Client: How does this minibinder sit on its target, a Cro/Cl family transcriptional regulator from Alcaligenaceae?

Starting design: MTLKEYKAILKSIRAIIDGFEEYEARLGANRYLSKEERAIKFPLDEIAFELNKFIDRLEKKEAQ

Target: MDNTNLSIAKACEIAKTIQDPHGLLGRKQKKGVTALADLLHVSTAAVNQWLYLRRPVPVAQCVRIEQLTRGAVTRQMLRPDDWASIWPDLNEPN

Backbone model:
Amino acid sequence: MDNTNLSIAKACEIAKTIQDPHGLLGRKQKKGVTALADLLHVSTAAVNQWLYLRRPVPVAQCVRIEQLTRGAVTRQMLRPDDWASIWPDLNEPN
Amino acid sequence: MTLKEYKAILKSIRAIIDGFEEYEARLGANRYLSKEERAIKFPLDEIAFELNKFIDRLEKKEAQ
């Protein structure tokens, strides 16, 4: 049974769409891990470590992923256990 | 080398990676590690990922 970060998996699929929005590349379409890594300027190894739950998604990358997915993958989704400690302003009603 | 020693090495590599990522957090959303800094940091990410997989394989063998 694969134990994977579903929020990162979703970000990977969105990254593929950002890089090939009309689906024209077919077999030449980048894999999701590669697409996300390229958009974030990080290594595929870093993305894989997030995907397979080996490391938490860094704070800077949570913000960048939320921005590039236009809110479909949020900082809270990426850091469900400690987002309120990291971003206390998100926990305030406005 | 023992499984415990491999795990200690992985922890040390991750501490170095943490330093790069703390620095990245200070850069803000629109700035990135330089090309030269990525040339150093990316191999560390790869080593950590591969060593973790190796440790997982050793743990699986010991459980059999």

Consultant: Every structure and outcome here is computed, not measured in an assay. In the binder's first helix, Asp18 and Glu21 form salt bridges with target Arg55. The following loop hydrogen-bonds through its backbone to target Arg64, and the second helix lies across target Ser43, Gln49 and Arg54. Each variant builds on the best design so far, the reference, and is compared with it.

Client: What does p.Ile17Met + p.Glu24Gln + p.Asp56Pro do in the binder?

Consultant: Predicted binding is improved, making this the reference. Met17 rests against target Arg55, which isoleucine only grazes, while position 24 remains peripheral. Pro56 loses the salt bridge to target Arg54, but binder Asn52 gains a hydrogen bond to target Gln49. No substitution can be credited individually.

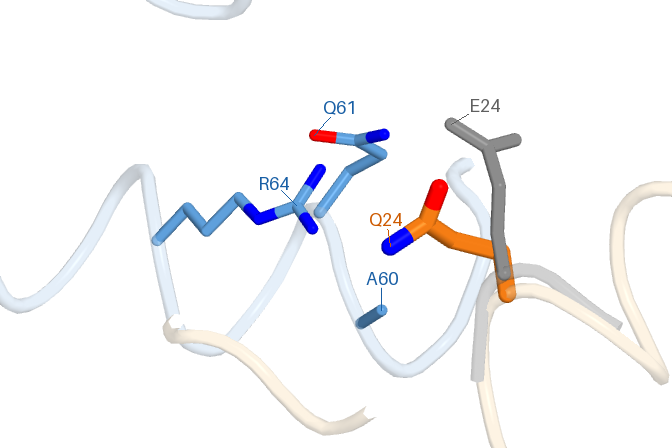
Position 24 in p.Glu24Gln, with the old side chain gray, the new orange, and target Ala60, Gln61 and Arg64 blue. Each close-up shows one of several predicted models, with close polar atoms joined by dashes; the description keeps to bonds found in a majority of the models.

Client: And p.Ala48Gln, in the second helix?

Consultant: Computed binding goes down sharply. Alanine just brushes target Gln49, and with glutamine the binder cannot be placed reliably, suggesting little room there.

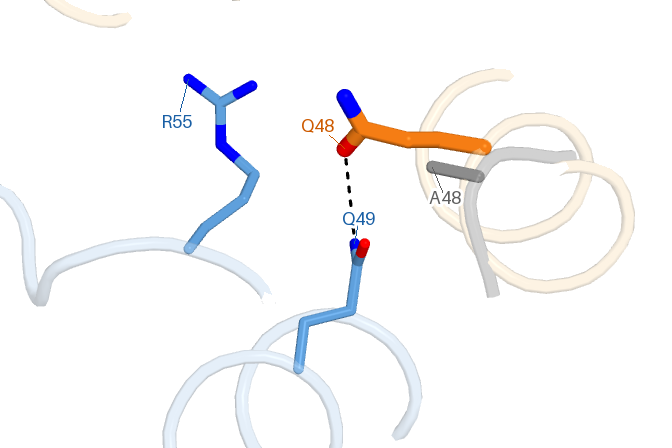
The p.Ala48Gln substitution beside target Gln49 and Arg55.

Client: What about p.Gln24Ala + p.Tyr32Phe + p.Phe42Asp?

Consultant: Predicted binding is essentially unchanged, so the reference stays. Ala24 remains peripheral, and Phe32 keeps tyrosine's contacts with target Leu40, His41 and Arg64, suggesting the hydroxyl is dispensable. Asp42 loses target Val42, which binder Arg38 picks up.

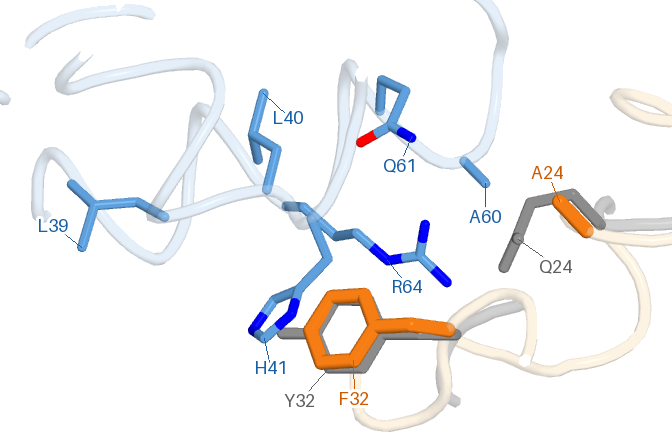
Substitutions p.Gln24Ala + p.Tyr32Phe with target Leu40, His41, Ala60 and Arg64.

Client: How does p.Glu21Asp + p.Tyr32Ala + p.Phe42Met fare?

Consultant: It comes out far behind in the prediction, without a dependable placement. The shorter Asp21 may not reach target Arg55, and the rings against target His41 and Val42 disappear. Any of these could matter.

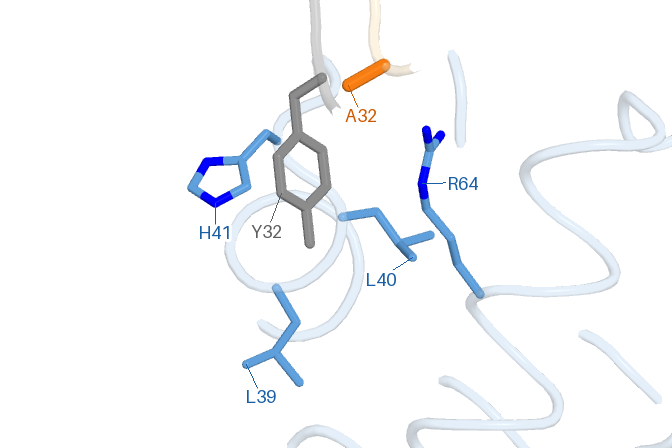
The p.Tyr32Ala substitution near target Leu40, His41 and Arg64.

Client: And p.Glu21Trp + p.Phe42Met + p.Asn52Thr?

Consultant: This is expected to be a much weaker binder, with its position uncertain. Trp21 cannot form the salt bridge to target Arg55, and Thr52 may miss target Gln49, though Met42 could also contribute.

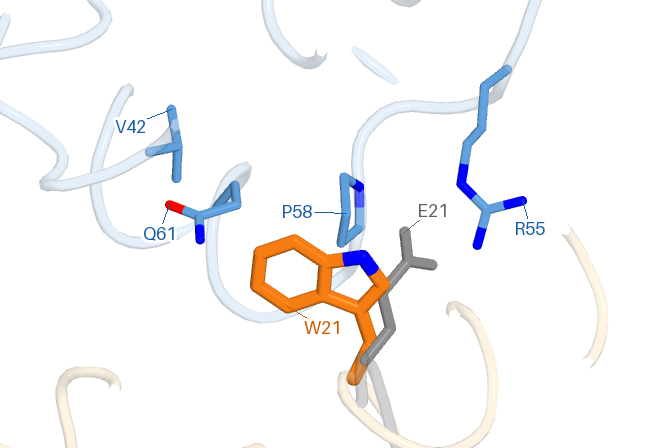
The p.Glu21Trp substitution, overlaid on the reference pose, near target Arg55 and Pro58.

Client: What happens with p.Phe49Asp alone?

Consultant: Computed binding goes up, and this becomes the reference. The second-helix phenylalanine lies against target Ala45 and Asn48, whereas aspartate meets target Gln49. A small acid plausibly suits this rather polar surface better.

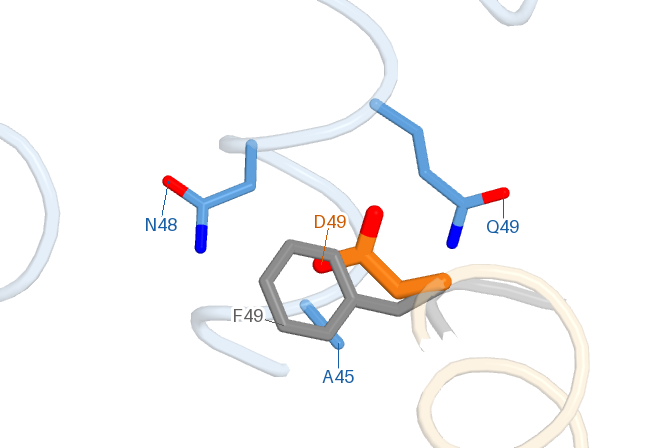
The p.Phe49Asp substitution with target Ala45, Asn48 and Gln49.

Client: And p.Gln24Glu + p.Lys35Glu + p.Arg38Lys?

Consultant: It comes out ahead in the prediction and is carried forward. The restored Glu24 now hydrogen-bonds to target Gln61. Position 35 still lacks a lasting contact, and position 38 still only skims target His41. Added negative charge may suit this arginine-rich site, but the effects are not separable.

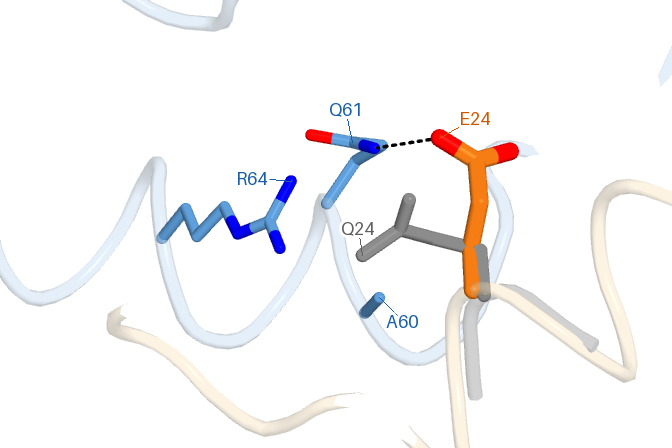
The p.Gln24Glu substitution beside target Ala60, Gln61 and Arg64.

Client: What about p.Arg14Asn + p.Asn30Leu + p.Phe42Asp?

Consultant: Predicted binding is greatly reduced. Position 14 trades its hydrogen bond to the backbone of target Arg54 for bonds to target Arg55, Leu30 stays clear, and Asp42 loses target Val42. Binder Asp49 and Asn52 also release target Gln49. Since Asp42 is tolerated in an earlier combination, losing Arg14 is a plausible cause, though unproven.

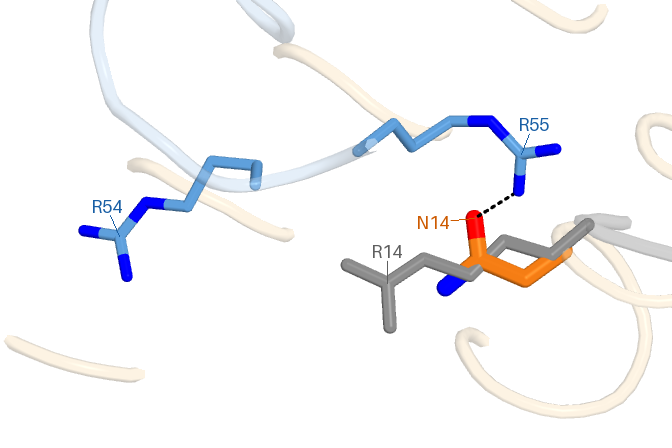
The p.Arg14Asn substitution with target Arg54 and Arg55.

Client: And p.Tyr32Lys, in the loop?

Consultant: Computed binding goes down. Lysine keeps tyrosine's contact with target His41 but loses target Arg64, probably because a ring lies against arginine more comfortably than another positive charge does.

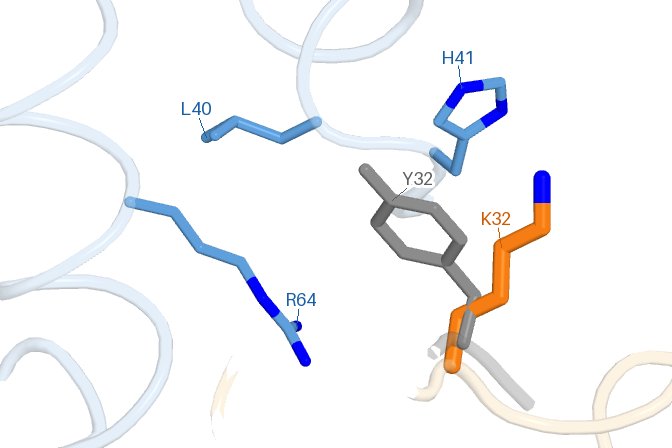
The p.Tyr32Lys substitution near target Leu40, His41 and Arg64.

Client: What does p.Asp45Glu do?

Consultant: It falls far behind in the prediction. This second-helix position keeps its hydrogen bonds to target Ser43 and Gln49 but loses close packing against target Ser43 and Ala45. The charge is identical, so the extra length probably spoils the fit.

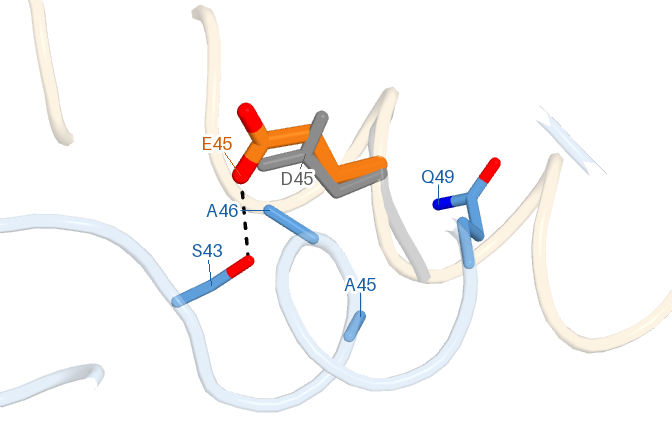
The p.Asp45Glu substitution among target Ser43, Ala45, Ala46 and Gln49.

Client: How about p.Arg14Leu + p.Met17Thr + p.Arg31Tyr?

Consultant: Expect a much weaker binder. Leu14 touches target Arg55 but cannot keep the hydrogen bond to target Arg54. Thr17 replaces packing with a hydrogen bond to target Arg55, and Tyr31 retains the backbone bond to target Arg64. Binder Asp49 and Asn52 again lose target Gln49, suggesting a disturbance reaching the second helix.

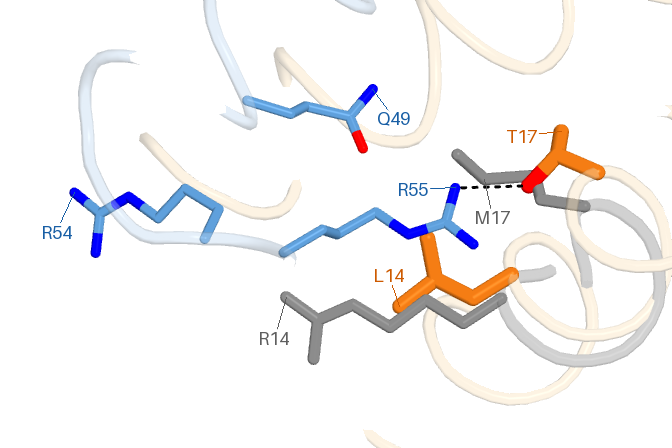
Substitutions p.Arg14Leu + p.Met17Thr with target Gln49, Arg54 and Arg55.

Client: And p.Ala25Val, in the first helix?

Consultant: Computed binding stays about level, and the reference stands. Alanine grazes target Ala60, while valine settles against target Val59. Binder Asp49 loses target Ala45, perhaps offsetting that gain.

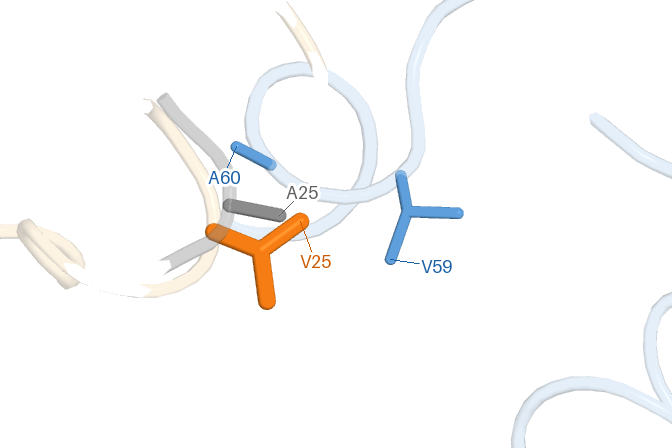
The p.Ala25Val substitution beside target Val59 and Ala60.

Client: What of p.Asp18Ile + p.Ala48Leu + p.Asp49Asn?

Consultant: Predicted binding drops steeply, and no trustworthy arrangement emerges. Ile18 cannot make the salt bridge to target Arg55, Leu48 may crowd target Gln49, and Asn49 removes another negative charge.

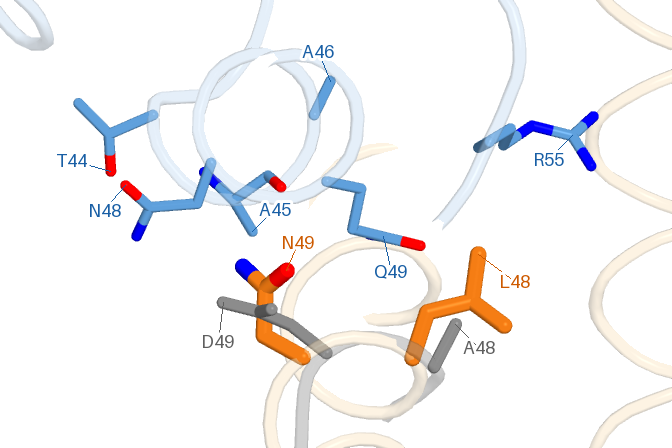
Substitutions p.Ala48Leu + p.Asp49Asn, overlaid on the reference pose, near target Ala45, Gln49 and Arg55.

Client: And p.Met17Tyr + p.Glu21Arg + p.Glu24Arg?

Consultant: Computed binding is far lower, with no clear docking position. Acids facing target Arg55 and Gln61 become arginines, so repulsion from the basic site is likely, though the bulkier Tyr17 may contribute.

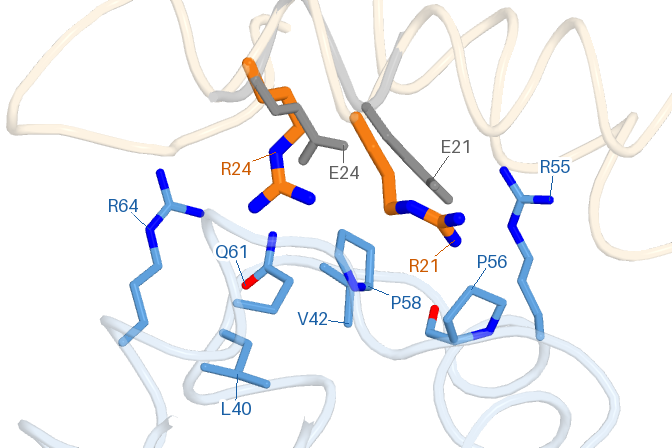
Substitutions p.Glu21Arg + p.Glu24Arg, overlaid on the reference pose, near target Arg55, Gln61 and Arg64.

Client: What happens with p.Asp45Ala?

Consultant: Predicted binding is severely reduced, leaving the complex ill-defined. Alanine lacks the carboxylate that can hydrogen-bond to target Ser43. Taken with the glutamate variant, this suggests that both chemistry and length matter.

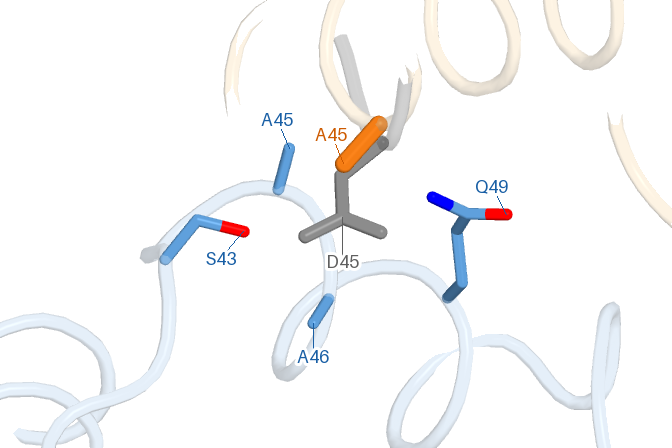
The p.Asp45Ala substitution, overlaid on the reference pose, with target Ser43, Ala45, Ala46 and Gln49.

Client: And p.Arg31Leu + p.Phe42His + p.Asn52Tyr?

Consultant: The prediction puts it far behind. Leu31 keeps the backbone bond to target Arg64, and His42 still covers target Val42 and Ser43. Tyr52 touches target Gln49 without asparagine's hydrogen bond, while binder Asp45 and Asp49 lose some packing. Tyrosine's bulk may be responsible, but no variant isolates it.

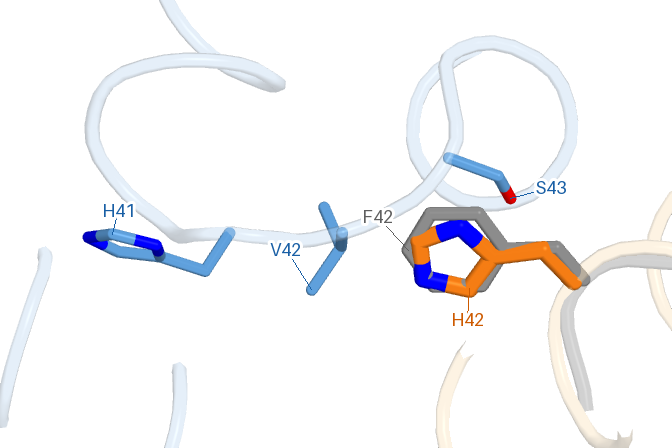
The p.Phe42His substitution beside target His41, Val42 and Ser43.

Client: Which design is best overall?

Consultant: The one carrying p.Ile17Met + p.Lys35Glu + p.Arg38Lys + p.Phe49Asp + p.Asp56Pro, with position 24 back to glutamate. It is expected to be a far stronger binder than the start, and its interface is confidently modelled.

Final design: MTLKEYKAILKSIRAIMDGFEEYEARLGANRYLSEEEKAIKFPLDEIADELNKFIPRLEKKEAQ

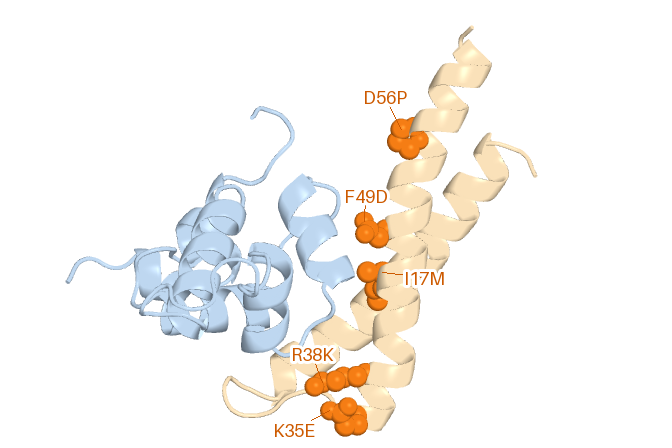
The final complex, with the target pale blue, the binder pale orange, and side chains differing from the start as orange spheres.

Client: So what does this target want from a binder?

Consultant: Judging from single substitutions, the predictions favor aspartate at binder positions 45 and 49 and a small residue at 48, facing the target's Ser43 to Gln49 stretch, plus an aromatic ring at 32 against target His41 and Arg64. Less directly, combined substitutions support keeping Met17, Asp18 and Glu21 around target Arg55, with Arg14, Glu24 and Asn52 hydrogen-bonding to target Arg54, Gln61 and Gln49, respectively. The predictions disfavor bulk at 48, glutamate or alanine at 45, lysine at 32 and, probably, reversing the first helix's negative charges.